# Redesigning a helical minibinder against a DUF6504 protein

The target is a DUF6504 domain-containing protein from an Armatimonadota bacterium, possibly just one domain of it: MIDRGIQVILNSRHSPVAFEWQGRMRRVKEVQECWRLAGAWWDGAGERTFFRVLTTHGGIYELCFDHAKSAWTLSRVTD

The starting binder is an 85-residue miniprotein: SELELYKLESEIRRLAKKLMKMIKSGASSSELNKEMRKIKRLIKNFRRLSNKVKSSSFYLYLDASYQSFQRGYKELEKKIKRLNQ

The site on the target spans strand residues Glu30 to Leu37, Thr49 and Phe51, along with loops bearing Arg13 to Ser15, Ala38, Trp41 to Asp43, and Glu47. The binder meets it with helices 1 and 3. All structures and binding outcomes here come from computation, and none has been measured.

Each round makes replacements in the reference, the best design so far, and is compared with it.

## Round 1: Met20Gln + Leu76Gly

The binder's Met20, in helix 1, and Leu76, in helix 3, both rest against the target's Trp42. Replacing them is predicted to be damaging, so the starting design remains the reference. The model cannot place the variant reliably. A polar glutamine and a glycine probably leave the tryptophan poorly covered.

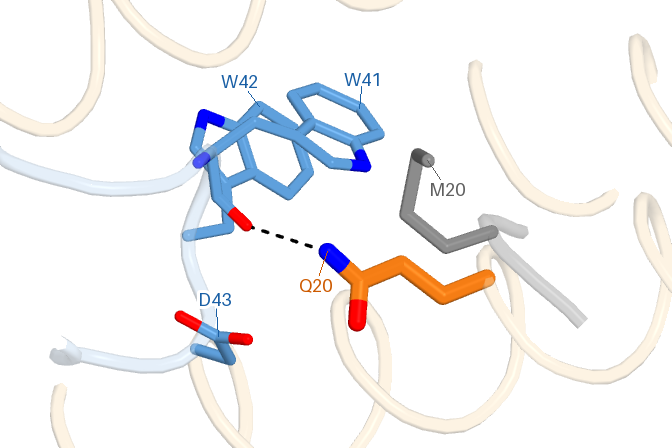
Met20Gln near the target's Trp41, Trp42 and Asp43, with the old side chain gray, the new one orange and target residues blue. Each close-up shows one of several predicted models, with close polar atoms joined by dashes; the discussion ignores those that don't recur across predictions.

## Round 2: Glu9Arg + Gly72Tyr

Glu9 in helix 1 forms a salt bridge with the target's Arg36, while Gly72 in helix 3 grazes its Trp41 and Trp42. Computed binding goes down, and no dependable pose emerges. Arginine may repel Arg36, or tyrosine may crowd the tryptophans.

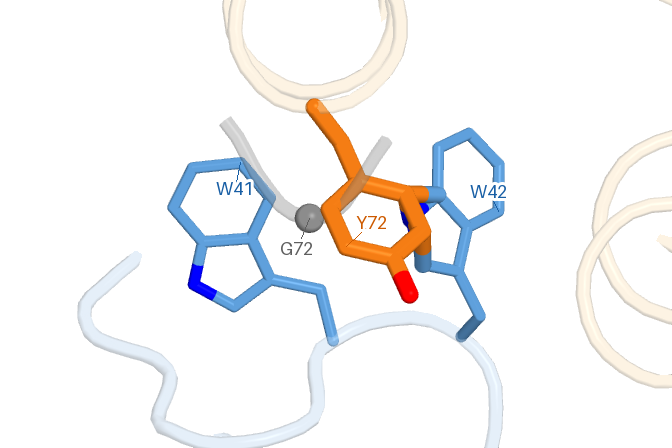
Gly72Tyr beside the target's Trp41 and Trp42.

## Round 3: Leu60Val + Arg71Tyr

In helix 3, Leu60 leans on the target's Val31, and Arg71 hydrogen-bonds to the backbone of its Arg36. The variant ranks lower, with its placement uncertain. Valine has less reach than leucine, and tyrosine is unlikely to reproduce arginine's bond.

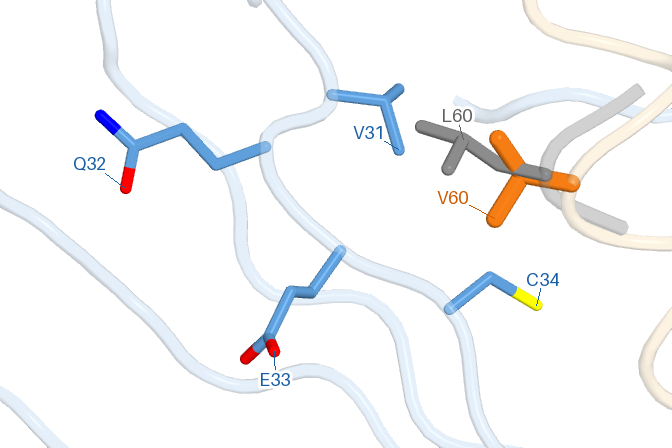
Leu60Val with target residues Val31 to Cys34.

## Round 4: Glu2Asp + Leu60His

Glu2, early in helix 1, lies against the target's Arg13 and pairs with its charge, while Leu60 covers the target's Val31. Predicted affinity decreases, and the pose is unresolved. Aspartate preserves the charge, so the likelier problem is a polar histidine facing valine.

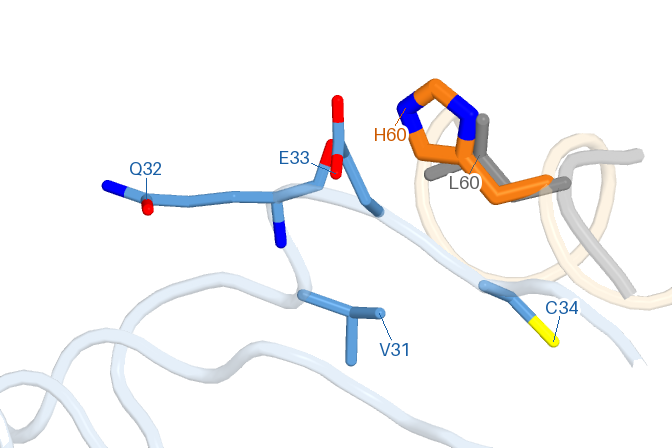
Leu60His with target residues Val31 to Cys34.

## Round 5: Glu9Lys + Phe69Leu

These replacements take away Glu9, the partner of the target's Arg36, and Phe69, which sits against its Trp41 from helix 3. By the model, this variant is less likely to bind and has no clear pose. Charge repulsion and a lost aromatic contact are both plausible causes.

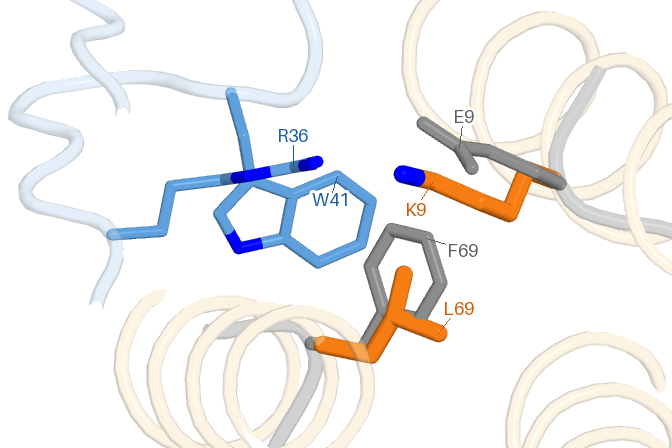
Glu9Lys + Phe69Leu, overlaid on the reference pose, with the target's Arg36 and Trp41.

## Round 6: Glu9Asp + Ser68Met

Glu9 bridges to the target's Arg36. Ser68, in helix 3, touches that same arginine and makes a backbone hydrogen bond with the target's Trp41. The pair is predicted to be advantageous and becomes the reference.

Met68 keeps the hydrogen bond and nestles among the target's Arg36, Ala38, Trp41 and Glu47. The binder's Ala64 gains contact with Arg36, while its Lys17 eases off the target's Trp42. Asp9 has no lasting partner, so the old salt bridge appears dispensable here. Methionine probably fills space that serine left empty, though the replacements are not tested separately.

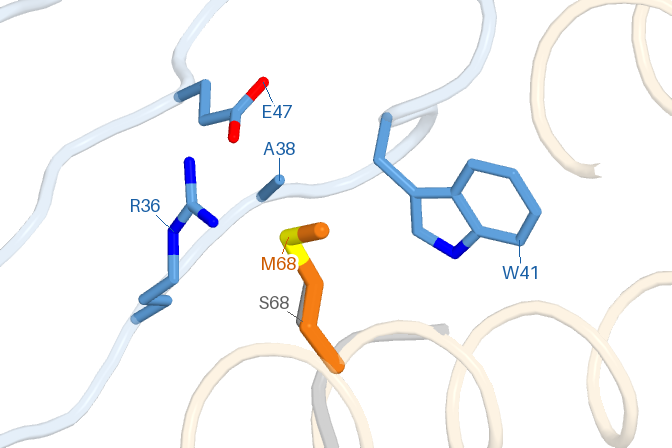
Ser68Met among the target's Arg36, Ala38, Trp41 and Glu47.

## Round 7: Ser65Asn + Met68Ile

Ser65 in helix 3 hydrogen-bonds to the target's Arg36, a turn away from the newly placed Met68. Computed binding goes down sharply, leaving no trustworthy pose. Asparagine may be too large for serine's spot, and branched isoleucine may not reach where methionine does.

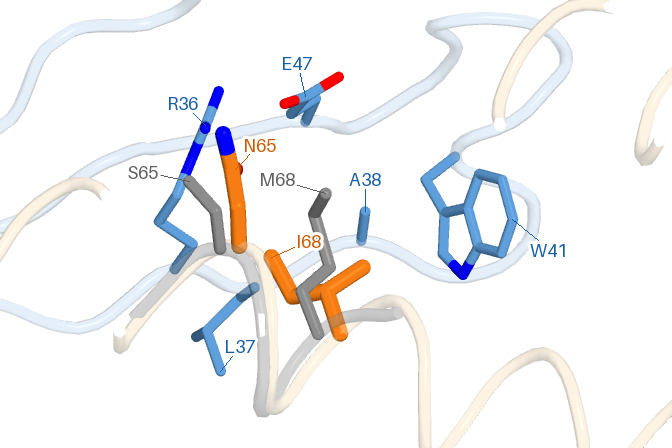
Ser65Asn + Met68Ile, overlaid on the reference pose, near the target's Arg36, Ala38, Trp41 and Glu47.

## Round 8: Arg13Gln + Ser65Lys

The binder's own Arg13, in helix 1, lies on the target's Trp41, hydrogen-bonds to its backbone and forms a salt bridge with the target's Glu47. Ser65 bonds to the target's Arg36. This variant ranks far lower and cannot be placed with confidence. Glutamine cannot keep the salt bridge, and lysine would bring positive charge up to Arg36.

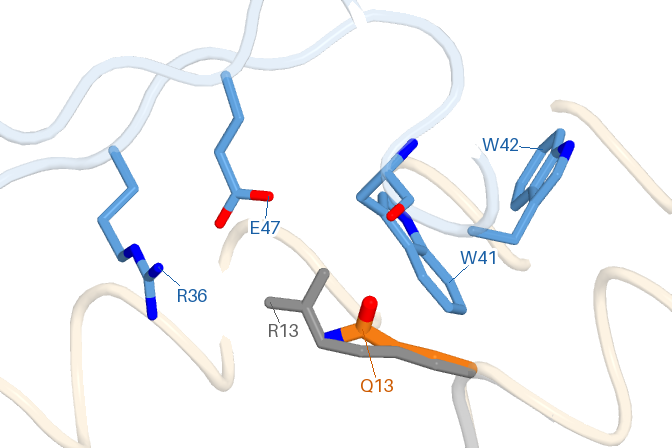
Arg13Gln, overlaid on the reference pose, with the target's Arg36, Trp41, Trp42 and Glu47.

## Round 9: Arg13Thr + Ser65Trp

The same binder positions change, with Arg13 holding the target's Trp41 and Glu47, and Ser65 its Arg36. Predicted affinity decreases steeply, and the pose is again uncertain. Threonine lacks arginine's length and charge, while tryptophan probably overfills serine's space.

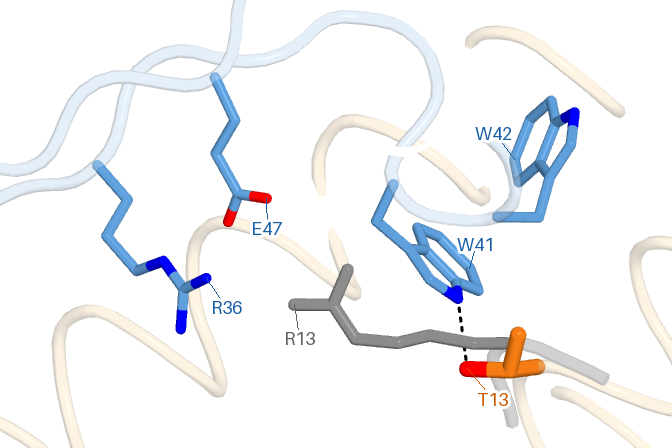
Arg13Thr with the target's Arg36, Trp41, Trp42 and Glu47.

## Round 10: Ala64Leu + Met68Phe

Ala64 in helix 3 sits against the target's Cys34, Trp35 and Arg36, and Met68 fills the neighboring space by its Trp41. Enlarging both is predicted to be severely damaging. No reliable complex emerges, perhaps because the extra bulk holds the helix off the strand.

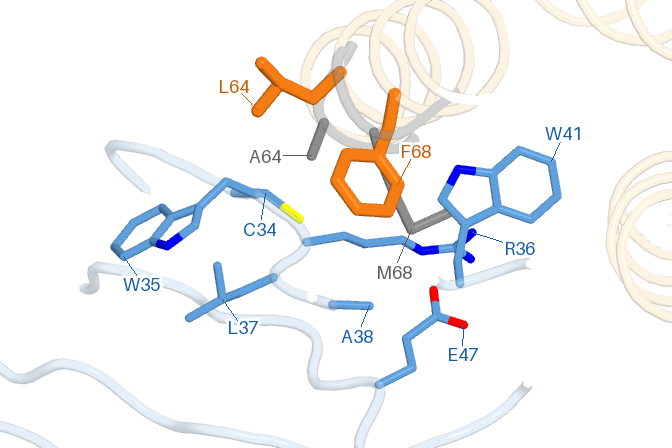
Ala64Leu + Met68Phe along target residues Cys34 to Ala38, Trp41 and Glu47.

## Round 11: Tyr61Leu + Gly72Val

Tyr61 in helix 3 spreads over the target's Cys34, Arg36, Thr49 and Phe51, while Gly72 skims its Trp41 and Trp42. The variant ranks lower.

Leu61 touches only the target's Ser15 and Phe51. Val72 gains contact with Trp41, but in helix 1, Ile12 loses its packing on Trp41, Arg13 its bond to that residue's backbone, and Ala16 its contact with Trp42. Leucine seems too small to replace the ring, and valine may nudge the tryptophan loop away from helix 1.

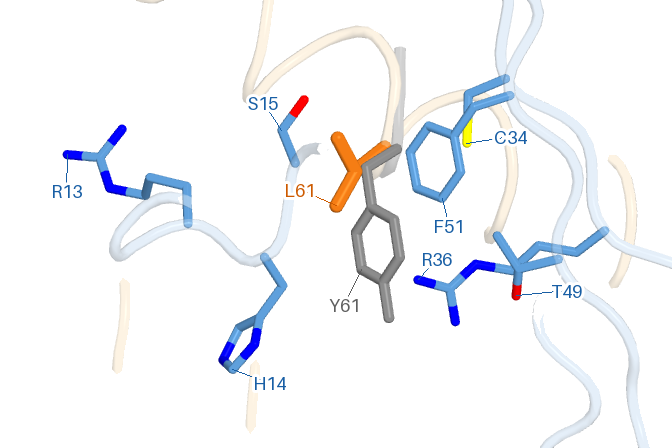
Tyr61Leu with the target's Ser15, Cys34, Arg36, Thr49 and Phe51.

## Round 12: Lys17Arg + Met68Gln

Lys17 in helix 1 now only brushes the target's Trp42 and Asp43, whereas Met68 is lodged between its Arg36 and Trp41. The model finds this variant much less likely to bind and offers no firm pose. Glutamine is roughly methionine's size, so its polarity is a reasonable suspect.

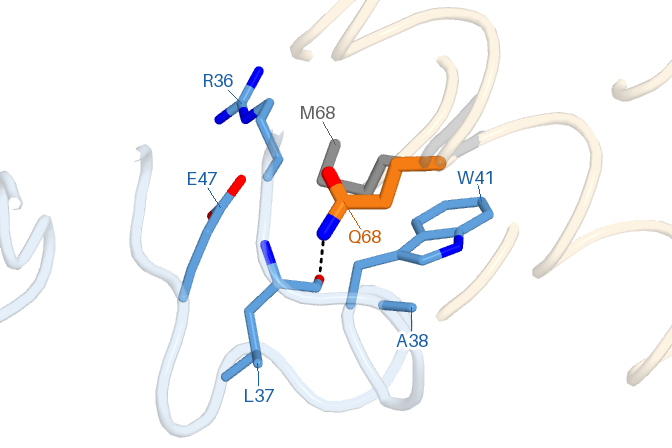
Met68Gln near the target's Arg36, Ala38, Trp41 and Glu47.

## Round 13: Ser55Gly + Leu60Phe

Ser55, in the loop before helix 3, lightly touches the target's Arg13, and Leu60 rests on its Val31. Computed binding goes down a long way, with no settled pose. Glycine may loosen the loop, or the aromatic ring may fit poorly against Val31.

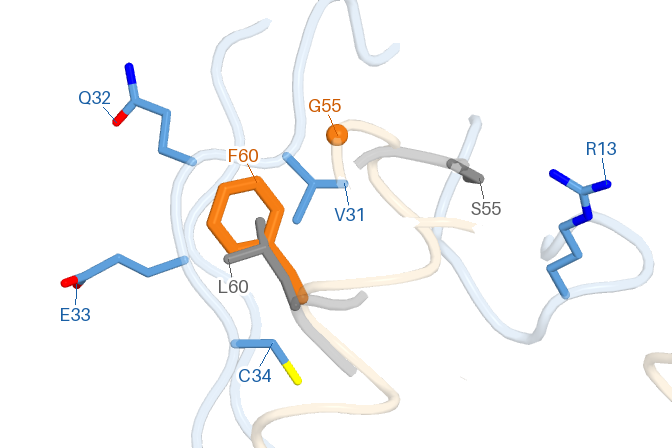
Ser55Gly + Leu60Phe with the target's Arg13 and Val31 to Cys34.

## Round 14: Leu60Met + Leu76Tyr

These helix 3 leucines contact the target's Val31 and Trp42, respectively. A large decrease in predicted affinity follows, and the placement is unreliable. Both new residues are largely hydrophobic, so shape may matter, but the contacts do not single out a cause.

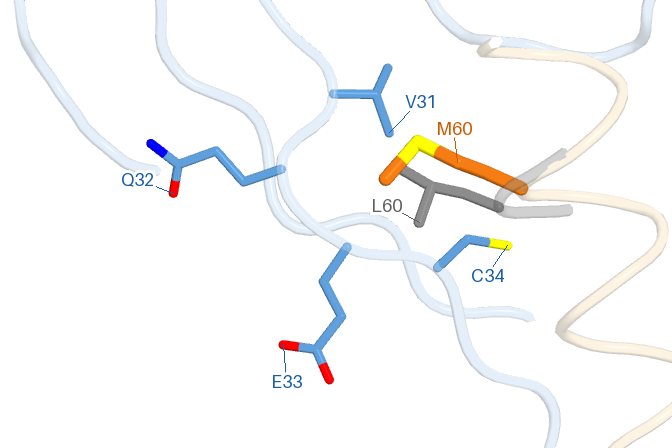
Leu60Met with target residues Val31 to Cys34.

## Round 15: Lys17Arg + Leu60Ala

Lys17 sits at the fringe of the target's Trp42 and Asp43, and Leu60 meets its Val31. The design ranks much lower and lacks a credible pose. Alanine probably leaves a gap over Val31, although Arg17 also appears in round 12 and could contribute.

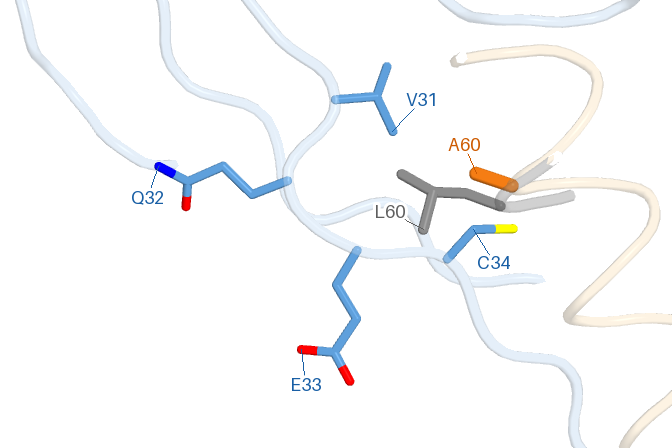
Leu60Ala with target residues Val31 to Cys34.

## Round 16: Lys17Glu + Met68Gln

Lys17, at the edge of the target's Trp42 and Asp43, reverses charge, while Met68 beside the target's Trp41 again becomes glutamine. The combination is predicted to be highly damaging, with no dependable pose. Gln68 fares badly with either charge at position 17, which suggests, without proving, that losing methionine is the main cost.

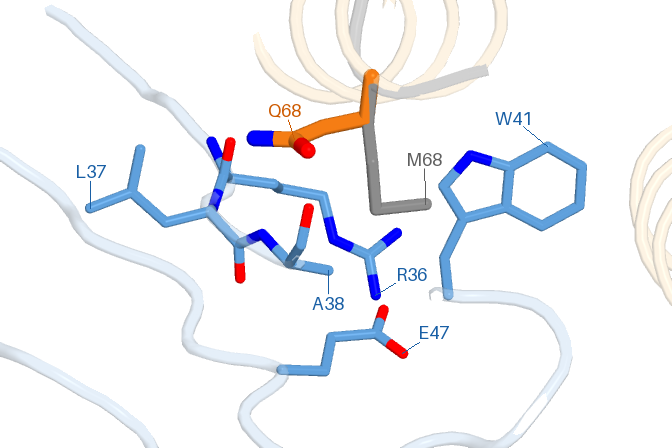
Met68Gln, overlaid on the reference pose, near the target's Arg36, Ala38, Trp41 and Glu47.

## Round 17: Tyr6Leu + Phe58Val

Tyr6 in helix 1 makes glancing contact with the target's His14, and Phe58 in helix 3 lies against its Arg13. Computed binding goes down markedly, and the pose is in doubt. Aromatic rings pair well with arginine, so losing Phe58 is the likelier explanation.

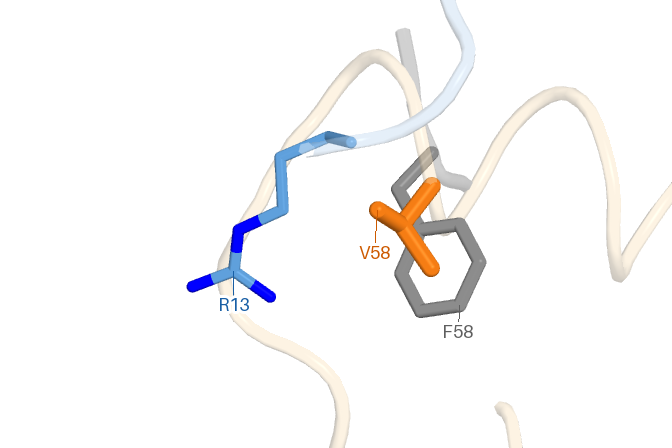
Phe58Val beside the target's Arg13.

## Round 18: Tyr6Glu + Ser56Lys

Tyr6 just grazes the target's His14, and Ser56, at the start of helix 3, has no consistent target contact. Predicted affinity increases, and this variant takes over as the reference.

Lys56 forms a salt bridge with the target's Glu30, while Glu6 finds no stable partner. The new charge pair plausibly extends the interface, though Glu6 could help indirectly. Tyr6 appears dispensable, strengthening the case against Val58 in round 17.

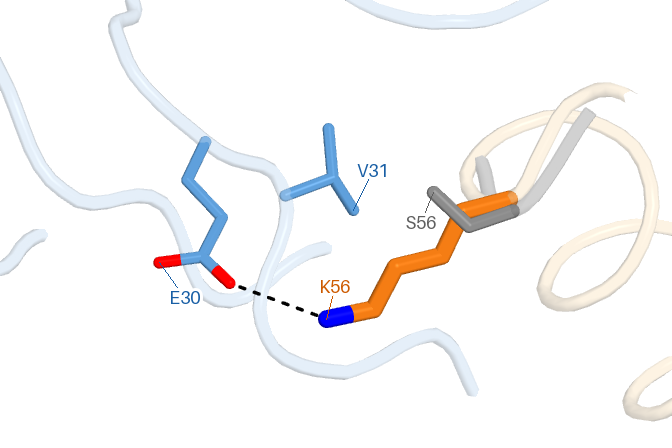
Ser56Lys with the target's Glu30 and Val31.

## Round 19: Glu2Asp + Ser65Thr

Glu2 lies against the target's Arg13 and forms a salt bridge with it, while Ser65 hydrogen-bonds to the target's Arg36. By the model, the variant is more likely to bind, and it becomes the reference.

Asp2 keeps the salt bridge but gives up the packing, and Thr65 keeps the hydrogen bond. Threonine retains a small hydroxyl side chain, unlike the earlier replacements at 65, but the contacts do not explain the gain. The result also points toward His60 as the problem in round 4.

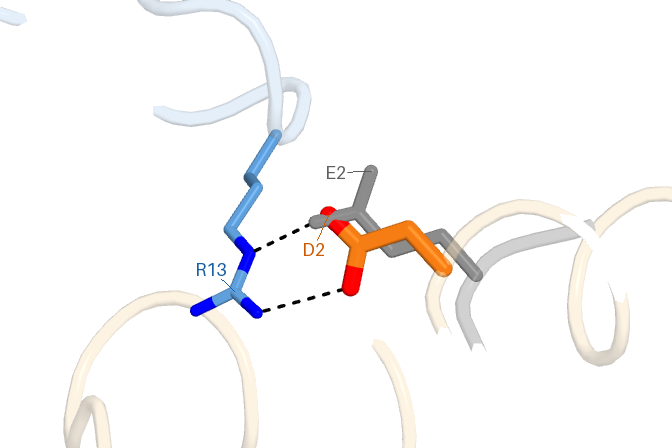
Glu2Asp beside the target's Arg13.

## The resulting design

The best design carries Glu2Asp + Tyr6Glu + Glu9Asp + Ser56Lys + Ser65Thr + Ser68Met. It ranks far higher than the start, and its predicted interface is confident.

Its sequence: SDLELEKLDSEIRRLAKKLMKMIKSGASSSELNKEMRKIKRLIKNFRRLSNKVKSKSFYLYLDATYQMFQRGYKELEKKIKRLNQ

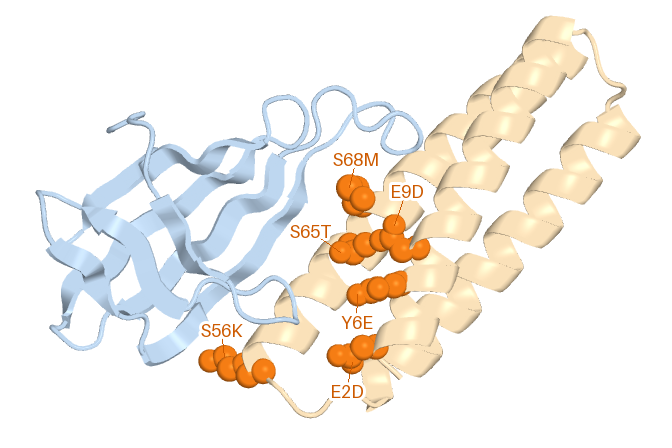
The whole final complex, with the target pale blue, the binder pale orange and side chains that differ from the start as orange spheres.

## What this target wants

The predictions favor hydrophobic cover for the target's Trp41 and Trp42, supplied by the binder's Ile12, Ala16, Met20, Phe69 and Leu76. The binder's Arg13 ties this loop to the target's Glu47, and flexible, unbranched Met68 fits between Trp41 and Arg36.

Along the target's strands, the model prefers leucine at binder position 60, tyrosine at 61, alanine at 64, a small hydroxyl residue at 65 and arginine at 71. At the edges, it favors lysine at 56 for the target's Glu30, and an acid at 2 with phenylalanine at 58 for the target's Arg13.

The predictions argue against positive charge at binder positions 9 and 65 near the target's Arg36, bulk at 64, 65 or 72, and swapping out Leu60 or Met68. Because every round changes a pair of residues, each single-position preference remains an inference.